A minibinder against an Actinomycetes carrier domain-containing protein

The surface we will look at belongs to a carrier domain-containing protein from Actinomycetes. The binder covered a mostly helical patch, where a methionine, a tryptophan and several aliphatic side chains lay among arginines and serines, next to a loop carrying a glutamate.

Here is the target's sequence: MEANELKSVESTVLEAWCGALGLDVVAPDVPFAALGGDSMRAVRVLSRLWRELGVELPVHTLGNDTTAAELATAVRAHMSGPTA

And here is the starting minibinder, 93 residues long: MSEIEKLEKKFEKLLEKLIKNQSKALPKKMIYMMQSIFDNIEELSEEEFEEDMKELEKLFKKYESKLSKEDRKAIKEIIKILRKLFKLKKKSQ

Here is the predicted structure of the unmutated complex.
Amino acid sequence: MEANELKSVESTVLEAWCGALGLDVVAPDVPFAALGGDSMRAVRVLSRLWRELGVELPVHTLGNDTTAAELATAVRAHMSGPTA
Amino acid sequence: MSEIEKLEKKFEKLLEKLIKNQSKALPKKMIYMMQSIFDNIEELSEEEFEEDMKELEKLFKKYESKLSKEDRKAIKEIIKILRKLFKLKKKSQ
Repeated sequence: MEANELKSVESTVLEAWCGALGLDVVAPDVPFAALGGDSMRAVRVLSRLWRELGVELPVHTLGNDTTAAELATAVRAHMSGPTA
Repeated sequence: MSEIEKLEKKFEKLLEKLIKNQSKALPKKMIYMMQSIFDNIEELSEEEFEEDMKELEKLFKKYESKLSKEDRKAIKEIIKILRKLFKLKKKSQ
């Protein structure tokens, strides 16, 4: 179950990146800005993650140097309960 | 440019302005809701759209007194734009 959820989170993040950047495919280890990302496209990614996964991440979570793999890690951490 | 395209551009300009203002009083959930409704406006049923708009309006009323005049004006205009876009896009279907 958790392994499948991890793949689902990664797929959702990659789809959000593709949608915001206008790309068909995104390598998970390439920085957001290197793919044409900016602050407005970051908001589009994060708003999609909010709608699809229910995570309300800070806007700075997706910065210029953030990779899709790193964002997926942050999403998973947030979903496991940021209650401290 | 079509009426829809004009409204879409105005939405984007107003949302960018809200983000650039970096208001600590503006909940990020409100930003994400506005962006999400805009991005999914053609896919939302009338019931889903009204439910999302009710929640957005409820959140706006909750935080309204803490927001700057500029931010309140932008959010009110965004709400109008989202409702107009939904109506226009449903007519074209």

Nothing here was measured: the structures were predicted, and each effect came from comparing how the modelled interfaces were rated.

At the start, the binder's second helix supplied K28, K29, Y32, M33, Q35, S36 and D39 to the interface. From its first helix, E16 and I19 reached target M40, and from its third, D52 formed a salt bridge with target R51. Every mutant was made from the best binder so far, which I will call the current lead, and compared with it.

The first mutant, Y32N, ranked far lower. The tyrosine had rested against target L46, S47, W50, E56, L57 and V59, with a hydrogen bond to the backbone of L57. With asparagine, the binder could not be placed reliably. A short amide presumably could neither cover that surface nor reach that backbone.

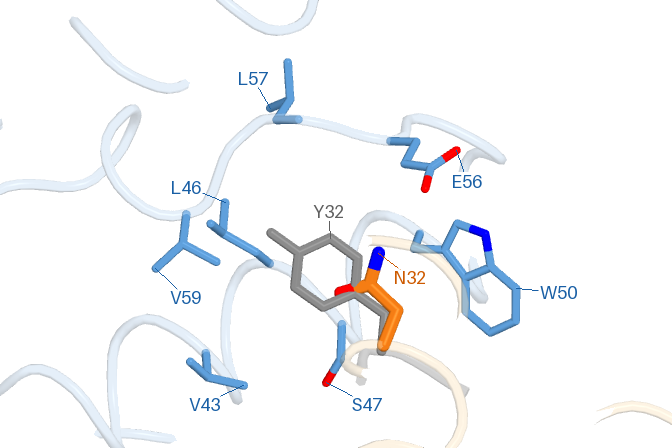
Y32N is shown with the old side chain in gray, the new one in orange, and target V43, L46, S47, W50, E56, L57 and V59 in blue. In every panel, a dashed line is a polar contact in that particular model; the description keeps to bonds found in a majority of the models.

In the first helix, I19T reduced predicted binding. Isoleucine had touched target M40 and V43, whereas threonine reached only M40. A smaller, more polar side chain was probably a poorer match for this greasy end of the patch.

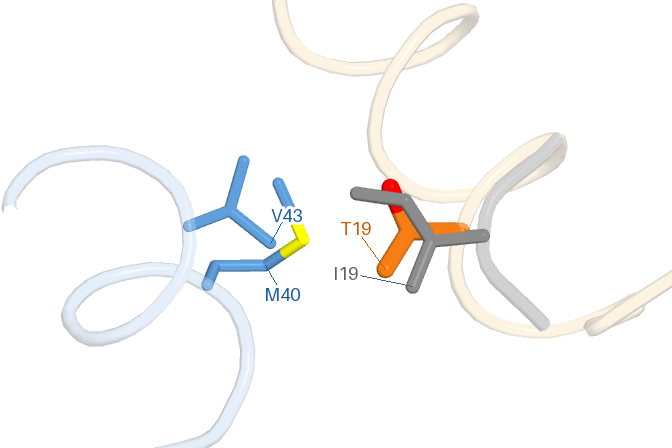
I19T is shown beside target M40 and V43.

The next mutant combined D39N with L44E, and computed binding went down sharply. Binder D39 had formed a salt bridge with target R44, while binder L44, in a loop, had only grazed target R51. The mutant gave no dependable bound structure. Losing the charge pair is a plausible cause, but the changes were not separated.

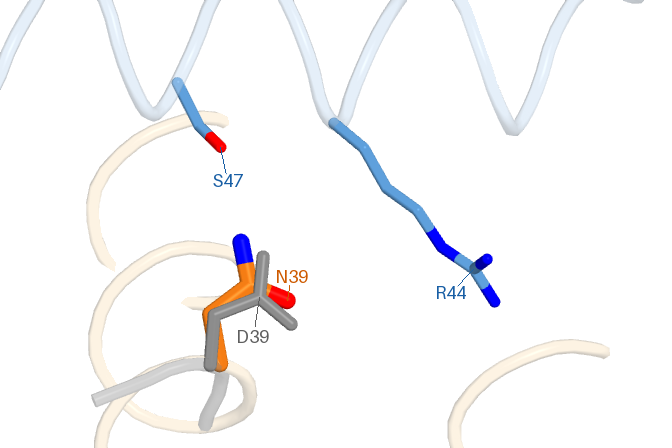
D39N is shown with target R44 and S47.

Y32V was strongly disfavored by the calculation. In place of the tyrosine's broad contact around target W50 and its hydrogen bond to the L57 backbone, there was again no trustworthy placement. Valine is hydrophobic, so that property alone seemed insufficient without the reach of the ring and its hydroxyl.

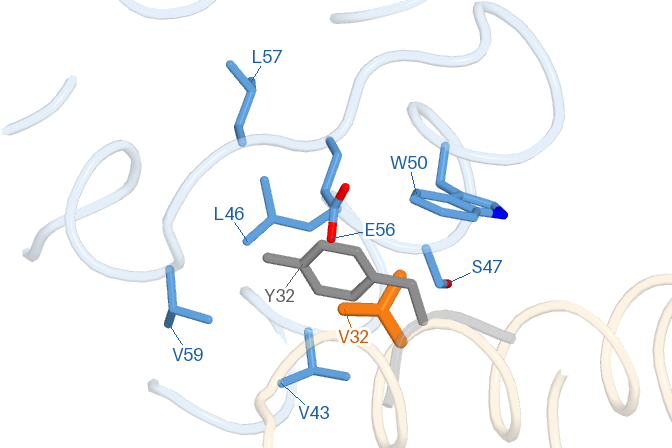
Y32V is shown among target V43, L46, S47, W50, E56, L57 and V59.

One position along, M33V ranked lower. Both methionine and valine touched target W50, so the contacts alone did not explain the drop. A long, flexible chain may have settled against the indole ring better than a short, branched one.

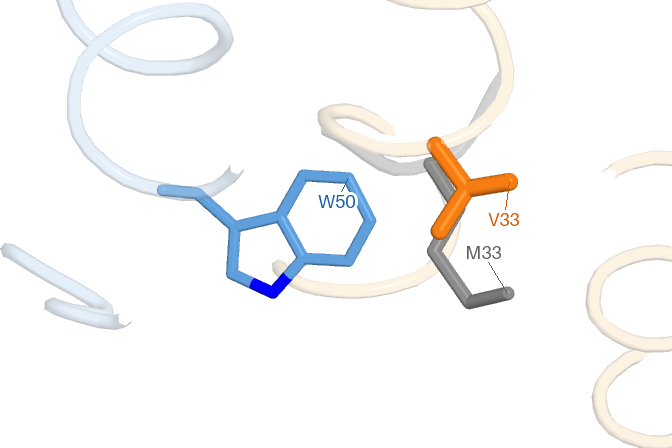
M33V is shown next to target W50.

With Q35E, computed binding went down. Glutamate kept the glutamine's contacts with target V43, R44 and S47 and even added a salt bridge to R44, but binder I19 lost touch with target M40. The new charge pair perhaps did not repay that loss and the cost of partly burying an acid.

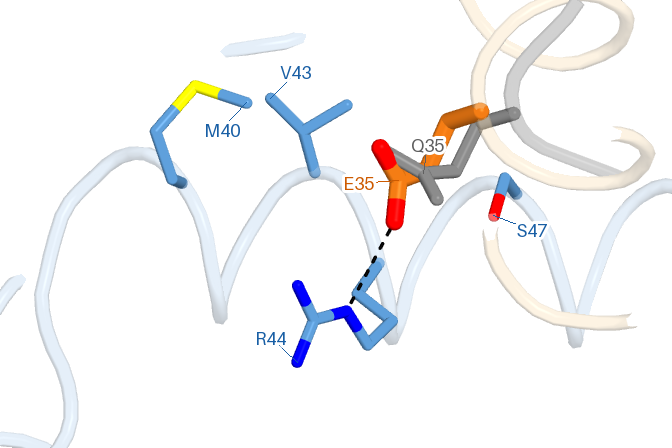
Q35E is shown with target M40, V43, R44 and S47.

I19M left predicted binding essentially unchanged. The side chain stayed on target V43 and exchanged target M40 for V59. Taken with the threonine result, this suggested that the position needed a sizeable hydrophobic group, with some freedom of shape. The starting design remained the current lead.

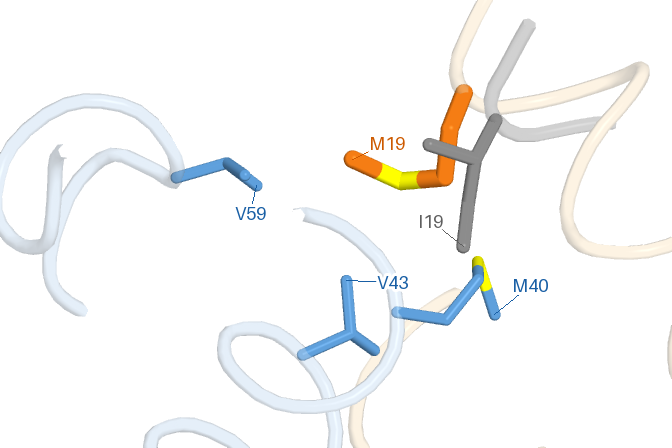
I19M is shown with target M40, V43 and V59.

K28S, in the second helix, ranked higher and became the current lead. Lysine had lain along target E56, L57 and P58, making a salt bridge with E56. Serine touched only E56, and binder Y32 gained a hydrogen bond to the backbone of target V59. One reading is that a smaller residue let the helix sit better against the loop, which outweighed an exposed salt bridge.

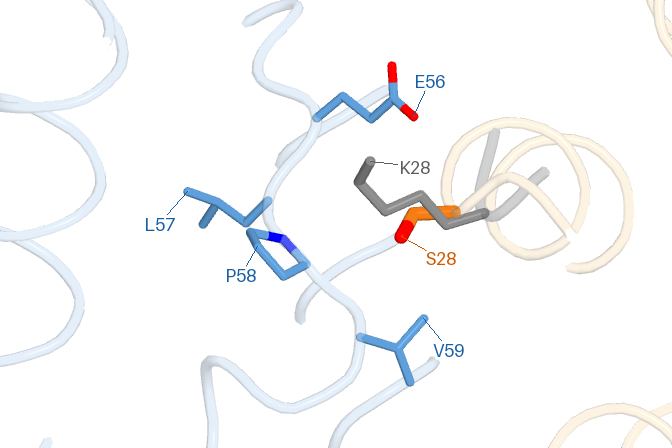
K28S is shown beside target E56, L57, P58 and V59.

On that background, D39V was disfavored. The aspartate only brushed target R44 and S47 in the current lead, and valine made no consistent contact. Such light contacts hardly explained the result, though an acid can attract an arginine at a distance, and valine is a relatively poor helix former.

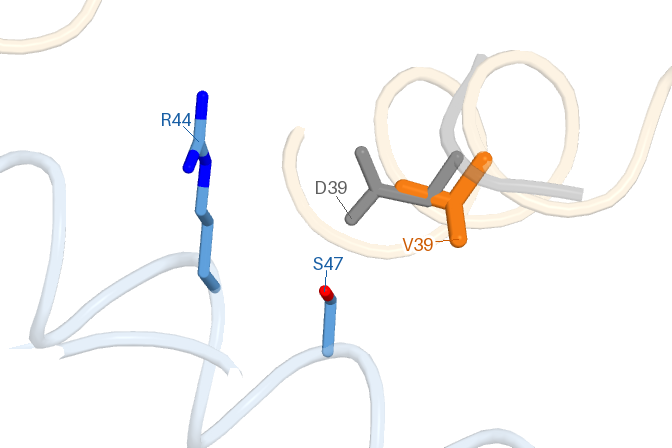
D39V is shown near target R44 and S47.

Together, E16D and K29H reduced predicted binding. Binder residue 16 still touched target M40, but binder L15 no longer did. Histidine kept the lysine's contacts with target W50 and E56, including the backbone hydrogen bond to E56, and added a further hydrogen bond to that glutamate. Either change could have been responsible, and the extra bond did not make up the difference.

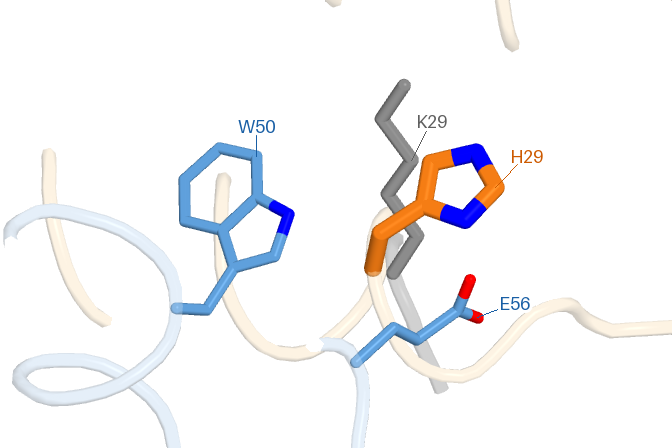
K29H is shown with target W50 and E56.

The mutant carrying L15Y and S36E ranked far lower. In the first helix, tyrosine extended the leucine's contact with target M40 to V43. Binder S36 had touched target W50 and R51 and hydrogen-bonded to R51; glutamate instead met target S47 and formed a salt bridge with R51. Binder I31 gained contact with target V59, while binder Y32 lost its bond to that residue's backbone. The larger side chains may have shifted the binder, but neither could be blamed alone.

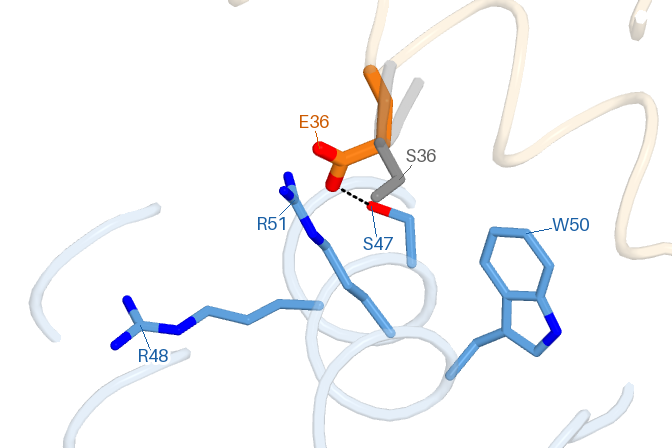
S36E is shown with target S47, R48, W50 and R51.

Computed binding went down with K29Y. Tyrosine still lay against target W50 and E56, but the backbone hydrogen bond to E56 was gone. A rigid ring may have fitted here less easily than flexible lysine, which would also agree with the earlier mutant containing histidine.

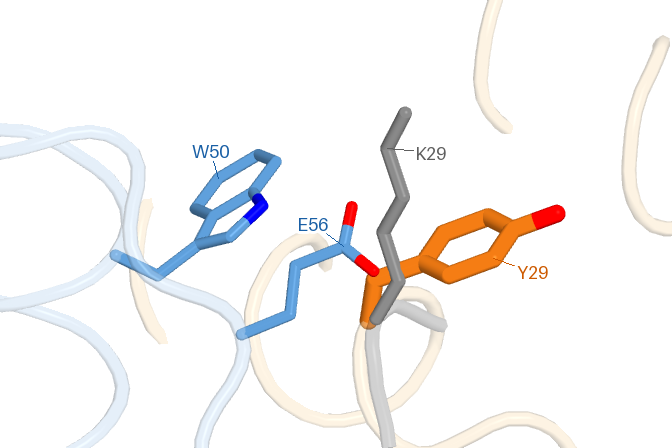
K29Y is shown beside target W50 and E56.

S28N ranked about level with the current lead, so serine stayed. Asparagine kept the contact with target E56 and also reached P58, to no evident benefit. Either small, neutral, polar residue appeared to suit this place beside the loop.

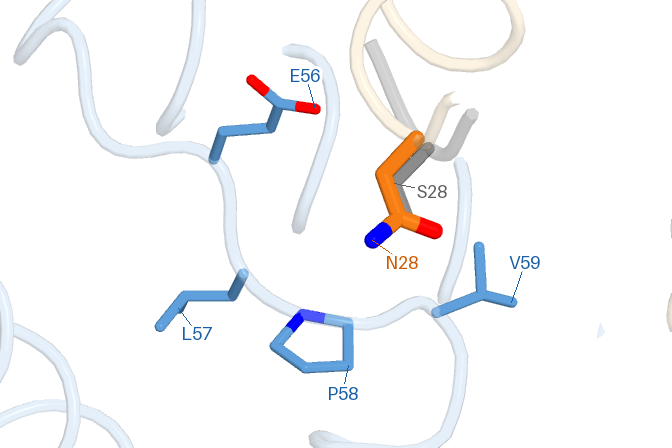
S28N is shown with target E56, L57, P58 and V59.

K6R and K17I, made together in the first helix, left predicted binding about the same. Neither position engaged the target consistently before or after, so little effect was to be expected. They were not carried forward.

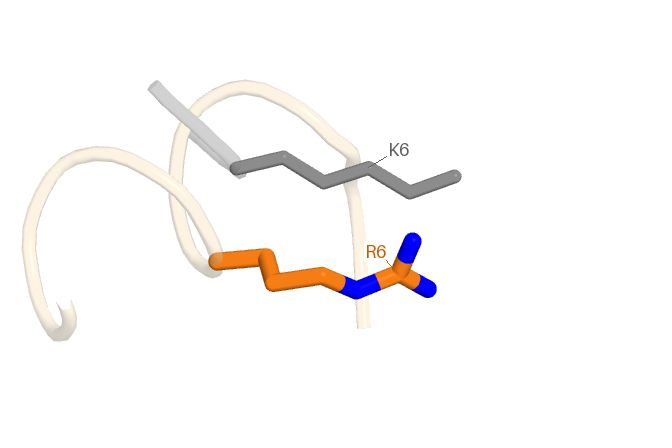
K6R is shown with no target residue near enough to draw.

The calculation was largely indifferent to M33K, and methionine was retained. Lysine touched target W50, as methionine had. Since valine had ranked lower, the useful feature was probably a long, unbranched chain that could lie along the ring, whether or not it ended in a charge.

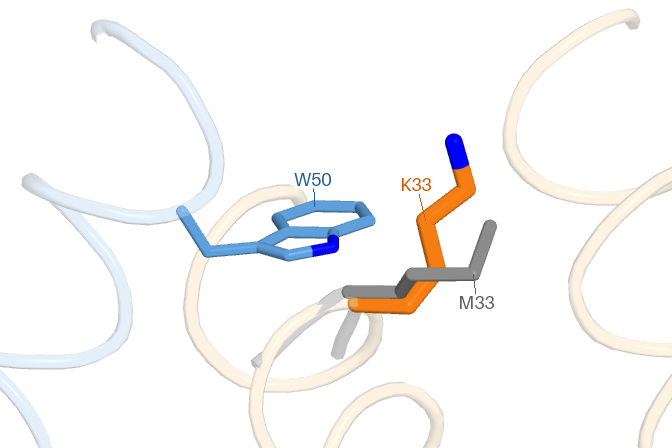
M33K is shown against target W50.

Q35M with D52E improved predicted binding, and both changes joined K28S in the current lead. Methionine kept the glutamine's contacts with target R44 and S47 but gave up V43, and glutamate preserved the third helix's salt bridge to target R51. Binder Y32 now reached target V43 and gained a backbone hydrogen bond to S47, while binder E12 replaced I19 against target M40. The gain may have come from this reseating, though neither change was tested alone.

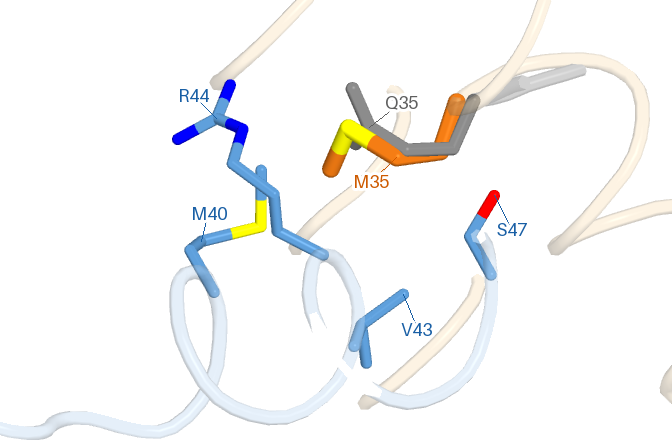
Q35M is shown with target M40, V43, R44 and S47.

I31L, in the second helix, was favored by the calculation and entered the current lead. Both isomers merely skimmed target V43 and V59, so direct contact did not account for it. Binder I19 did regain target M40. Leucine, which is more comfortable in a helix, may have subtly adjusted how the binder's own helices fitted together.

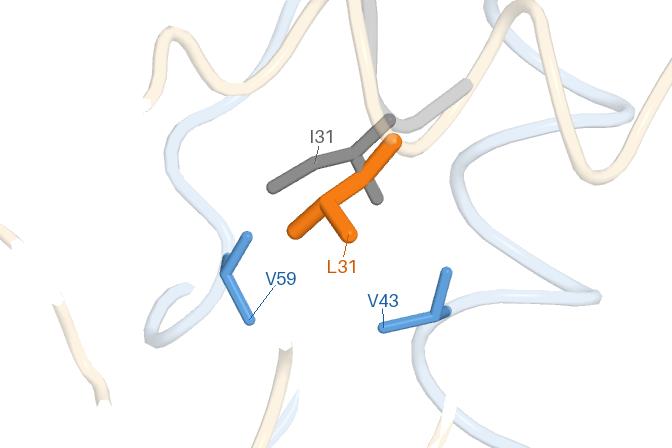
I31L is shown near target V43 and V59.

With E12Y, in the first helix, computed binding held about steady, and the change was not kept. Tyrosine maintained the glutamate's contact with target M40 and also reached target R44, forming a hydrogen bond. As with S28N, more contact did not bring a higher rank.

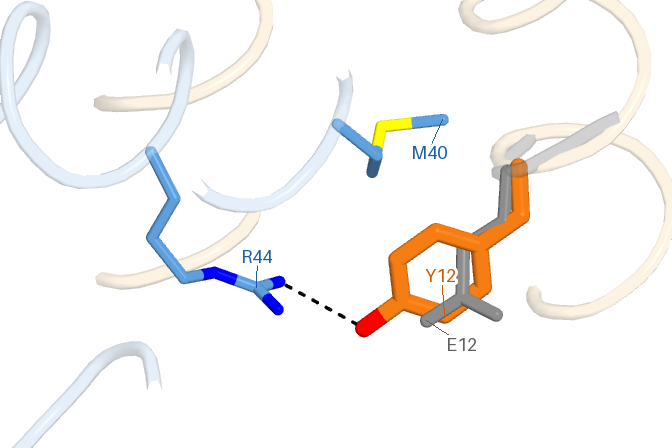
E12Y is shown with target M40 and R44.

M35A ranked lower. In the current lead, methionine had spanned target M40, R44 and S47, whereas alanine scarcely reached S47. Binder D39 also stopped nestling against target R44, although binder E12 gained a salt bridge to that arginine and binder I19 met target S39. These additions apparently could not replace the bulk of the methionine.

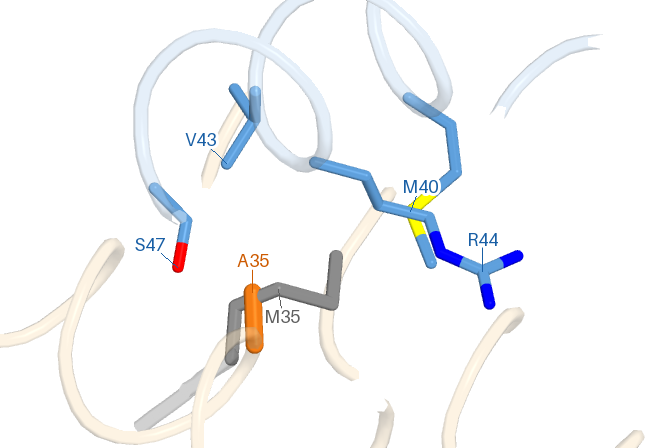
M35A is shown with target M40, V43, R44 and S47.

The best design overall therefore carried K28S, I31L, Q35M and D52E. It ranked far higher than the starting design, and its interface was predicted with confidence.

Here is its sequence: MSEIEKLEKKFEKLLEKLIKNQSKALPSKMLYMMMSIFDNIEELSEEEFEEEMKELEKLFKKYESKLSKEDRKAIKEIIKILRKLFKLKKKSQ

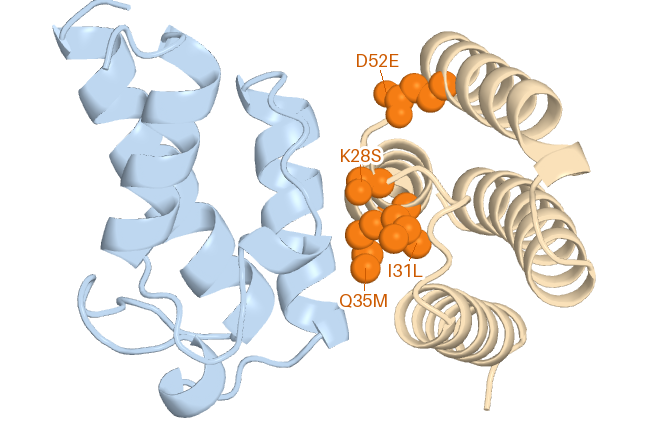
The final complex is shown with the target in pale blue, the binder in pale orange, and the side chains that differ from the start as orange spheres.

So what did this target want from a binder? The predictions favored a tyrosine at binder position 32, spread across the surface from target V43 to V59 and hydrogen-bonded to the L57 backbone. Around target W50 they favored long, flexible side chains: lysine at binder position 29, and methionine or lysine at 33. Near target M40 and V43 they favored a substantial hydrophobic residue at binder position 19, either isoleucine or methionine. At the edge beside the target's loop, they preferred a small, neutral residue at binder position 28 and leucine over isoleucine at 31.

Facing the target's arginines, the favored design placed binder M35 and D39 against R44, and binder S36 and E52 against R51, though the evidence for positions 36 and 52 came only from paired changes. The calculation argued against short replacements at binder positions 32, 33 and 35, threonine at 19, tyrosine at 29, glutamate at 35 and removing the acid at 39. An added salt bridge or hydrogen bond was no guarantee of improved predicted binding, and the preferred designs kept the central tyrosine well seated among neighbors of suitable size.